# Binding a helical face of a hemerythrin-like protein

The site on this hemerythrin-like domain-containing protein from Magnetococcus poses a mixed chemical problem. Its helices display methionine and phenylalanine among arginines and glutamates, so a binder must cover nonpolar surface while accommodating charges of both signs. Our binder is a nanobody. All structures and binding outcomes here are computed predictions, not measurements.

Target sequence: MNLTMVELGVPFMDAQHQAFVDRLTELADKPEAELLAAFPTLVSELESHFAQEEELMASCGFGAIGEHTGEHKRLLSECAMLSRFAKRGGAPAIIRFMQSELPRWFHTHLETMDAALAVHAQR

Starting nanobody: QVQLQESGGGLVQAGGSLRLSCAASGTISNIYLSGWYRQAPGKERELVASILSSGWTDYADSVKGRFTISRDNAKNTVYLQMNSLKPEDTAVYYCAVLIVIDINSDDDDLYWGQGTQVTVSS

A model of the two together, with the target as the first chain:
């Protein structure tokens, strides 16, 4: 899987978005045990990335900060639930989430919400 | 404390459909995930479908496109619509719900239904 990434013109966002895409692409060919082991690190990277975007939104007075932050919280809540489910025989759900839903979510989020933030922040 | 009531199983011919229901009752405040598992004779229990409180759904490859999981939050009921049934779908189907007591710890409860038999004849 080789996702096409659109650069938004905000250096830390572009760098972190590319790193995330590279990570998902690398994991696409790994055994399930490695995907499961990598999931907590991916979540931690998302948390750090979201925190920086939220600081940018606050610093530039971005009007849609509530909607954008809410989407970040929703995604992280899903990850937390899946992590607990994995311990109860739900490991296949994490695997499929990492292989399909997470890349889909990331692409959509980047092209919509992150793009709007990047435009606003460059004014 | 949560109790699960399953219904909708039975005998059906190949190509047919069944709809399983799982109604949760009791003190229900934080159901974060609901799922359906199945266990065929001589096999380990496998996850068939799950749905998060957010609405995200997941399916085992063997049932994708034929089975649909859905949830009615007002009734705390999860459904499994099973279409185009095959003899290899024969199993005991179990509803499960996950209630997280403290999201920052391993303190959670997974509740299971009693299981309902689904038998698909050729």
């Amino acid at each position: 899987m080789n996702l096409t990434m659109v650069e938004l013109g905000v250096p830390f966002m572009d760098a972190q978005h590319q790193a995330f895409v590279d990570r998902l692409t690398e994991l696409a060919d790994k055994p399930e045990a490695e995907l499961l082991a990598a999931f907590p690190t991916l979540v931690s990277e998302l948390e750090s990335h979201f925190a920086q975007e939220e600081e940018l939104m606050a610093s530039c007075g971005f009007g849609a900060i509530g909607e954008h932050t809410g989407e970040h919280k929703r995604l992280l809540s899903e990850c937390a639930m899946l992590s607990r489910f994995a311990k109860r025989g739900g490991a296949p759900a994490i695997i499929r989430f990492m292989q399909s839903e997470l890349p889909r979510w990331f692409h959509t989020h980047l092209e919509t919400m992150d793009a709007a933030l990047a435009v606003h922040a460059q004014r | 404390q949560v109790q699960l009531q399953e219904s909708g199983g039975g005998l059906v011919q190949a190509g047919g459909s069944l709809r399983l229901s799982c109604a949760a009752s009791g003190t229900i405040s934080n159901i974060y995930l609901s799922g359906w598992y199945r266990q065929a004779p001589g096999k380990e229990r496998e996850l068939v479908a799950s749905i998060l409180s957010s609405g995200w759904t997941d399916y085992a490859d063997s049932v994708k496109g034929r089975f649909t999981i859905s949830r009615d939050n007002a009734k705390n009921t999860v459904y499994l619509q099973m279409n185009s049934l095959k003899p290899e779908d024969t199993a005991v189907y179990y509803c499960a719900v996950l209630i997280v007591i403290d999201i920052n710890s391993d303190d959670d409860d997974l509740y299971w239904g009693q299981g309902t038999q689904v038998t698909v004849s050729s």

Numbering runs sequentially along each chain, without an antibody scheme. In the starting model, binder L33, Y37, L47 and S50 surround target F85. The binder's CDR2 loop reaches from target E78 to R96 and E101, while CDR3 meets target R84, K87 and R88. Each trial edits the best design so far, called the baseline, and its edits are kept only if they improve on it.

## CDR2 and neighbouring CDR1

In trial 1, L52→S is predicted to make the binder hold the target more loosely. Binder L52 lies against target E78 and L82, whereas the serine variant has no reliably modelled pose. A small hydroxyl side chain probably cannot replace the leucine's nonpolar surface.

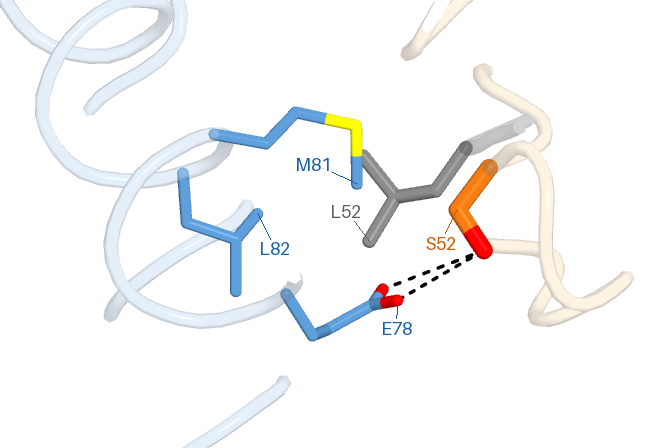
L52→S beside target E78, M81 and L82, with the old side chain gray, the new one orange and target residues blue. Throughout, dashed lines are the polar contacts of just the one model drawn; the text goes by what most predictions agree on, which may be fewer bonds.

Carrying D58→N in trial 2, the binder is greatly impaired in predicted binding. Binder D58 touches target A93 and R96 and forms a salt bridge with the arginine. Asparagine keeps nearly the same shape without the charge, so the loss points to that bridge, although the variant's placement is uncertain.

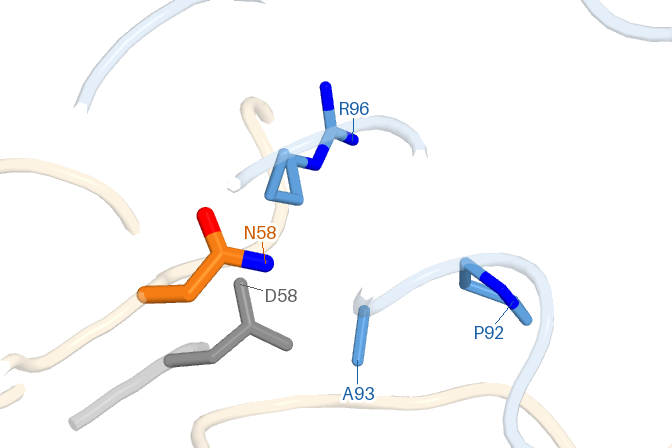
D58→N near target P92, A93 and R96.

In trial 3, L33→F/D58→I appears in the model to impair binding severely. No dependable pose emerges. Phenylalanine may crowd target F85, which binder L33 touches, and isoleucine cannot pair with the charge of target R96. The two effects cannot be separated.

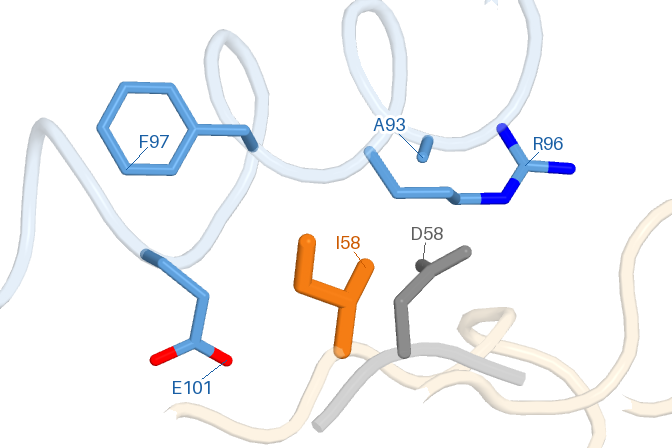
D58→I with target A93, R96, F97 and E101.

Trial 4, D58→G, is expected to weaken the complex greatly. Glycine removes both the carboxylate that meets target R96 and the side chain resting on target A93, and it may loosen the backbone too. The new contacts cannot be read with confidence.

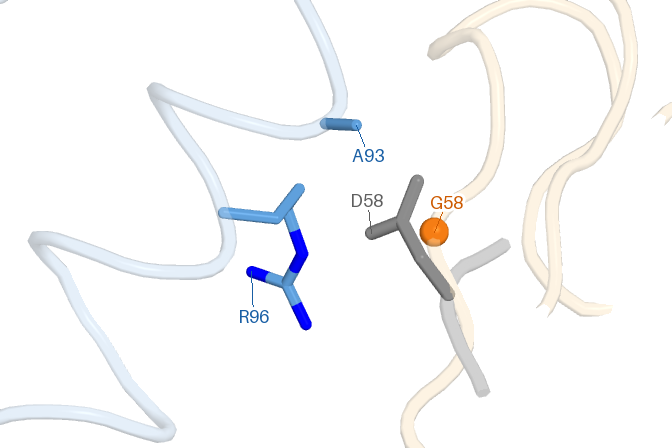
D58→G beside target A93 and R96.

After L52→P/D58→N in trial 5, predicted affinity stands far below the baseline's. The pose is unresolved. Proline replaces the leucine lying on target E78 and L82 and may distort CDR2, but D58→N alone already causes a large loss, so the proline's share is unknown.

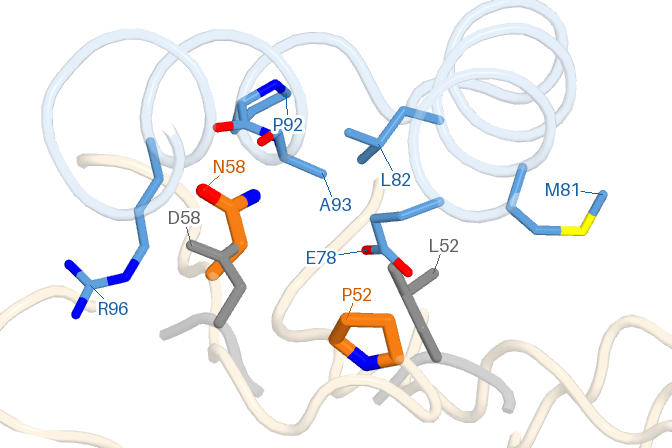
L52→P/D58→N with target E78, M81, L82, P92, A93 and R96.

Under L33→W/I103→L in trial 6, the modelled interaction is disfavoured. Binder W33 meets target P92 and A93 instead of F85, and binder L103 only grazes target R84 and R88, without the former backbone hydrogen bond to R84. The whole binder shifts: its Y37 and L47 leave target F85, and Y37 loses its hydrogen bond to the target R88 backbone. New contacts, including binder Y32 on target F85, evidently do not compensate. The bulky indole is a plausible cause, though it is not tested alone.

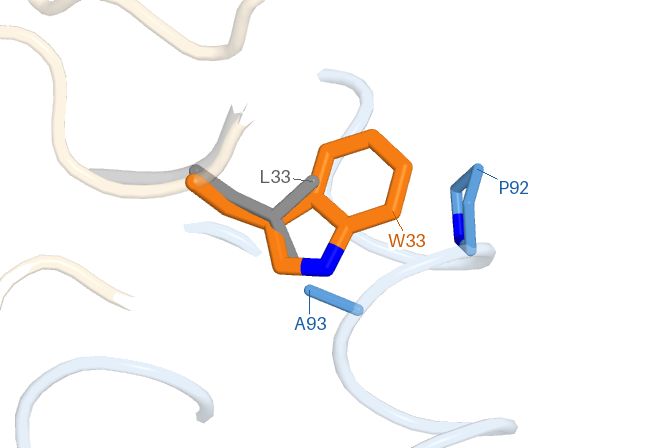
L33→W near target P92 and A93, with the old binder laid onto the new pose.

With D58→L in trial 7, the binder is predicted to bind more loosely. Leucine also forfeits the salt bridge to target R96, yet costs less than asparagine or glycine. It may recover some nonpolar contact, but there is no trustworthy pose to confirm this.

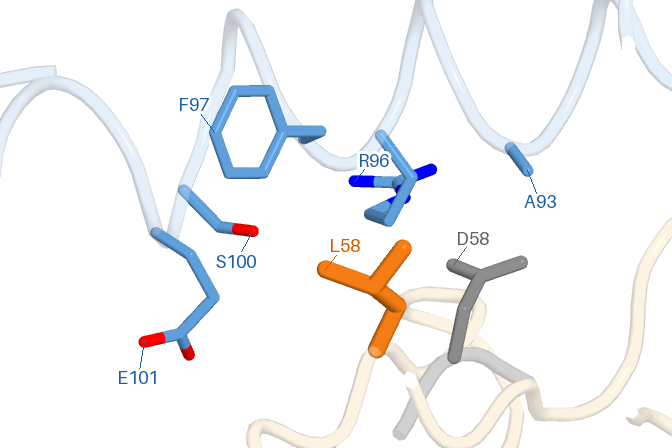
D58→L among target A93, R96, F97, S100 and E101.

## Around target F85, R88 and R96

Carrying L110→N in trial 8, the binder is strongly impaired in computed binding. Binder L110 rests against target R88, and the variant cannot be placed reliably. Arginine has a hydrocarbon stem and a flat head, which a short polar amide probably covers less well than leucine does.

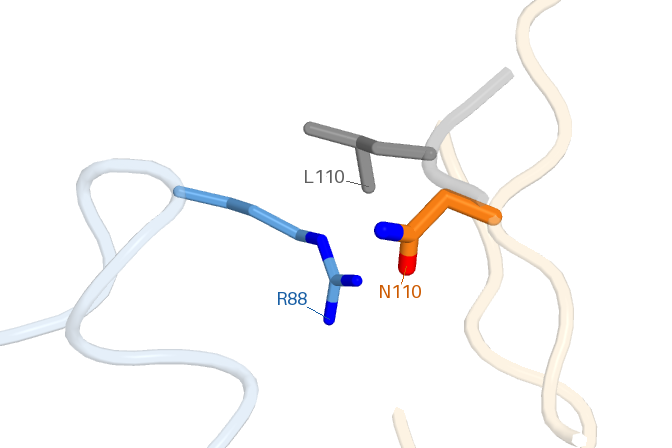
L110→N beside target R88.

In trial 9, S50→G appears to reduce predicted binding sharply. Binder S50 touches target F85, and the glycine variant has no well-defined pose. Removing even this small side chain may leave a gap beside the ring or make the strand too flexible.

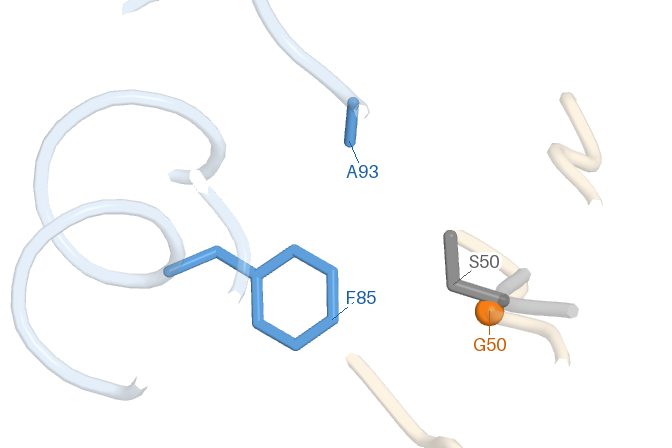
S50→G near target F85 and A93.

Trial 10, S105→P/L110→I, is expected to weaken the complex greatly. The backbone of binder S105 hydrogen-bonds to target R84, and proline may bend the loop out of that arrangement. Isoleucine branches closer to the backbone than leucine and may fit target R88 poorly. With two edits and an uncertain pose, neither explanation is established.

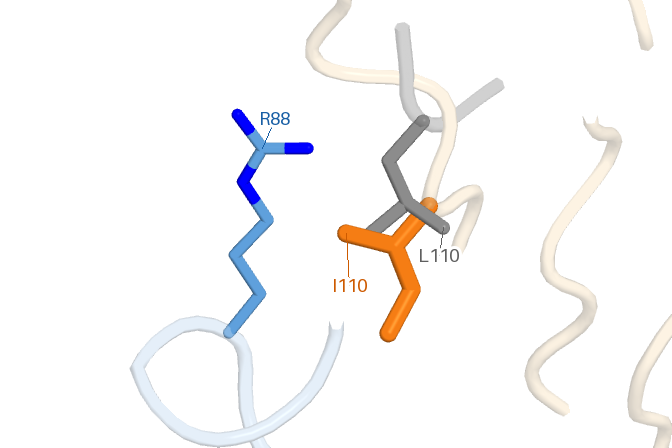
L110→I beside target R88.

After W56→R in trial 11, predicted affinity stands below the baseline's. Binder W56 lies on target F97 and E101. The arginine gains a salt bridge to E101, but leaves F97 and brings positive charge close to target R96. The pose shifts, separating binder L52 from target E78 and L82, and binder Y37 from target F85. These costs seem to outweigh the new ion pair.

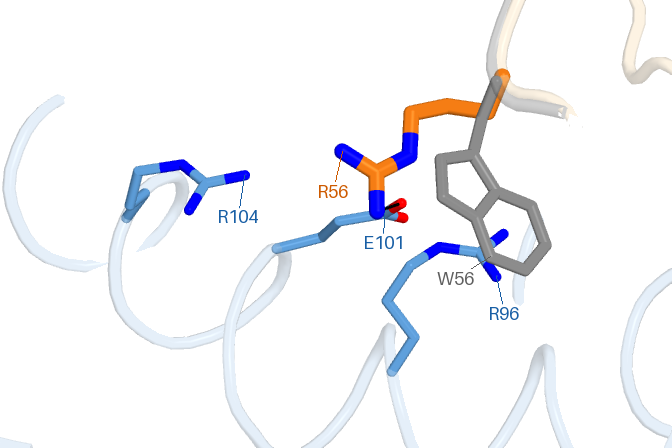
W56→R with target R96, E101 and R104, the old binder superposed on the new pose.

Under L110→A in trial 12, the computed interaction is strongly disfavoured. No convincing pose is found, but a methyl group is probably too short to cover target R88 as leucine does. Nonpolar character alone seems insufficient here.

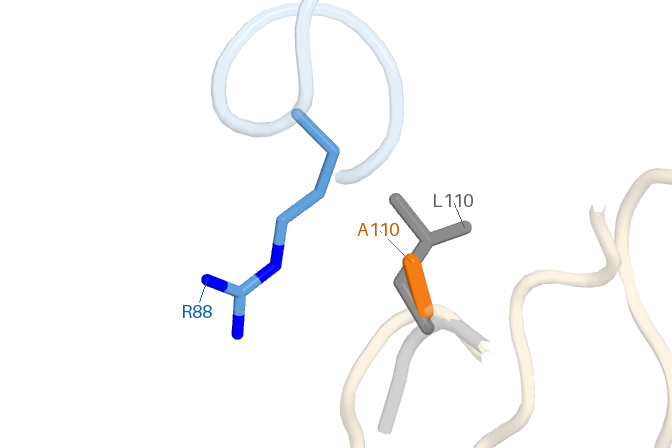
L110→A near target R88, with the variant laid onto the earlier design's pose.

With L110→F in trial 13, the binder is predicted to bind more tightly. Binder F110 keeps the contact with target R88, and binder I103 gains one with target S77. An aromatic ring offers arginine a broad face and possibly a cation–π interaction, which asparagine, alanine and the branched aliphatic residues cannot provide. This design becomes the baseline.

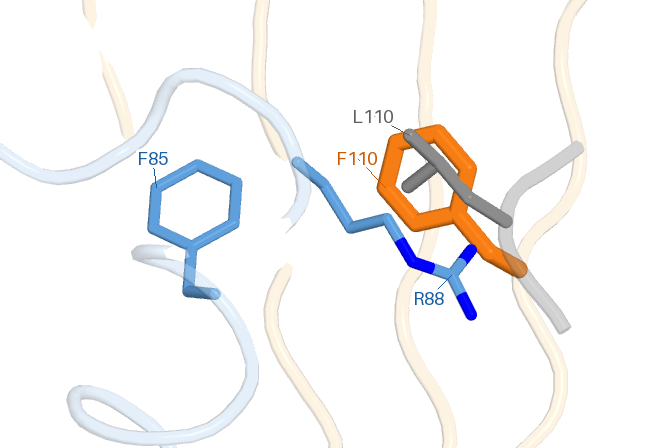
L110→F with target F85 and R88.

## CDR2 and CDR3 along the helices

Carrying Y59→F in trial 14, the binder is about unchanged in predicted binding. Both residues hydrogen-bond to target R96 through the backbone, so the tyrosine hydroxyl seems dispensable. The baseline keeps Y59.

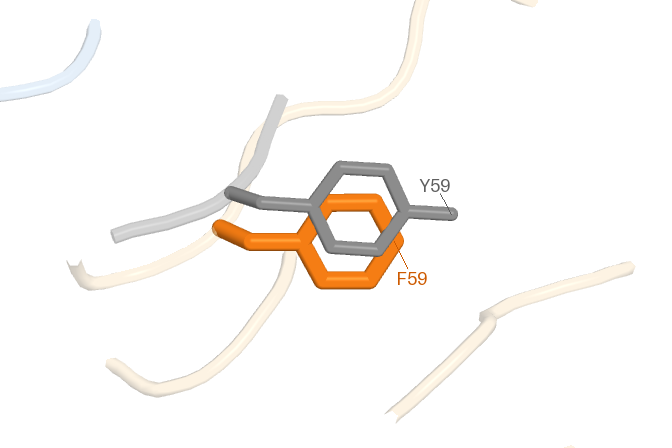
Y59→F, with no target residue close enough to be drawn.

In trial 15, W56→R/V100→I appears to have little net effect on modelled binding. Binder R56 again pairs with target E101, now near the like charges of target R96 and R104. Binder V100 touches target M81 and R84, whereas I100 keeps only M81. As the pose shifts, binder L52 and S54 lose target E78, and binder Y37 loses target F85. Meanwhile binder Y32 gains a hydrogen bond to target E78 and contact with L82. Gains and losses may cancel, and neither edit is kept.

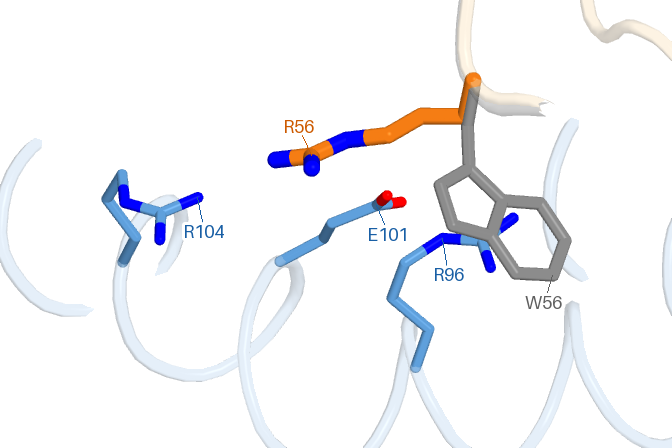
W56→R near target R96, E101 and R104, with the old binder laid onto the new pose.

Trial 16, V100→I/I103→L, is expected to strengthen the complex. Binder I100, one carbon larger than valine, reaches target A80 as well as M81 and R84. Binder L103 gives up contact with target S77 and A80 but keeps the backbone hydrogen bond to R84. Elsewhere, binder L33 gains target M81, binder W56 gains target A93, and binder D61 forms a salt bridge with target R96, while binder Y37 leaves target F85. Fuller packing and the added ion pair may explain the gain, but neither edit is isolated. Both join F110 in the baseline.

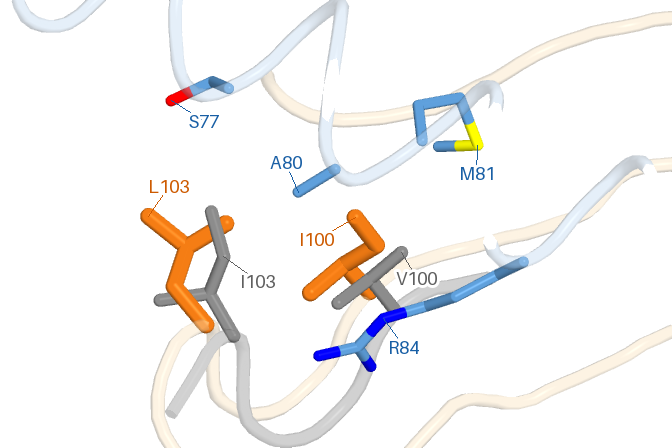
V100→I/I103→L with target S77, A80, M81 and R84.

After L52→E in trial 17, predicted affinity stands far below the baseline's. Binder L52 now lies against target E78 and M81. Glutamate would replace nonpolar contact with a negative charge near E78, so repulsion is a reasonable inference, although the pose is too uncertain to show it. The edit is discarded.

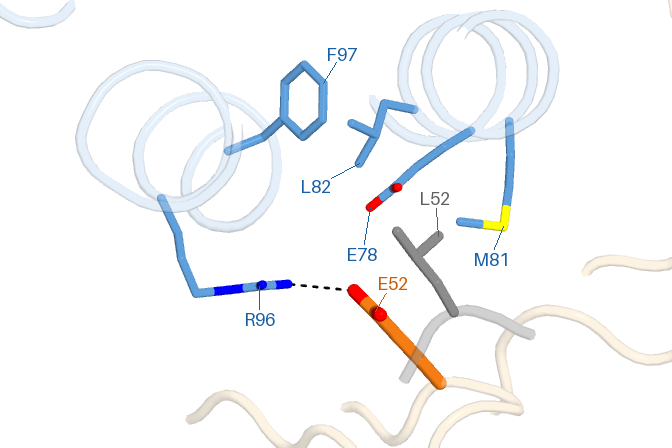
L52→E with target E78, M81, L82, R96 and F97.

## The interface as a whole

The best design comes from trial 16 and carries V100→I/I103→L/L110→F. Its predicted binding is far better than that of the start, and its interface is modelled with confidence.

Final nanobody: QVQLQESGGGLVQAGGSLRLSCAASGTISNIYLSGWYRQAPGKERELVASILSSGWTDYADSVKGRFTISRDNAKNTVYLQMNSLKPEDTAVYYCAVLIIIDLNSDDDDFYWGQGTQVTVSS

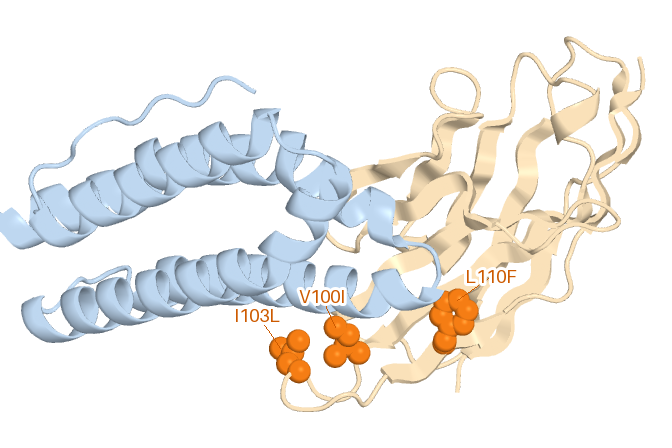
The final complex, with the target pale blue, the binder pale orange and side chains that differ from the start as orange spheres.

The predictions favour a different partner for each of three target arginines. Target R96 takes negative charge from binder D58, joined by D61, and every variant lacking D58 fares worse. Target R88 takes a broad side chain at binder position 110, with phenylalanine the best tried, alongside a salt bridge from binder D108. Target R84 takes hydrogen bonds from the CDR3 backbone, in a loop where binder I100 and L103 are favoured as a pair.

Between these charges, the models favour closely fitted packing: binder L33, L47 and the small S50 around target F85, binder L52 against target E78 and M81, and aromatic binder W56 on target F97. Binder position 59 acts through its backbone and accepts either ring tried. On the binder, the predictions argue against neutralizing position 58, shrinking 110 or making it polar, putting glycine at 50, or placing serine or glutamate at 52. Arginine at 56 offers no predicted gain, and larger rings at 33 remain suspect, though they are tested only alongside other edits.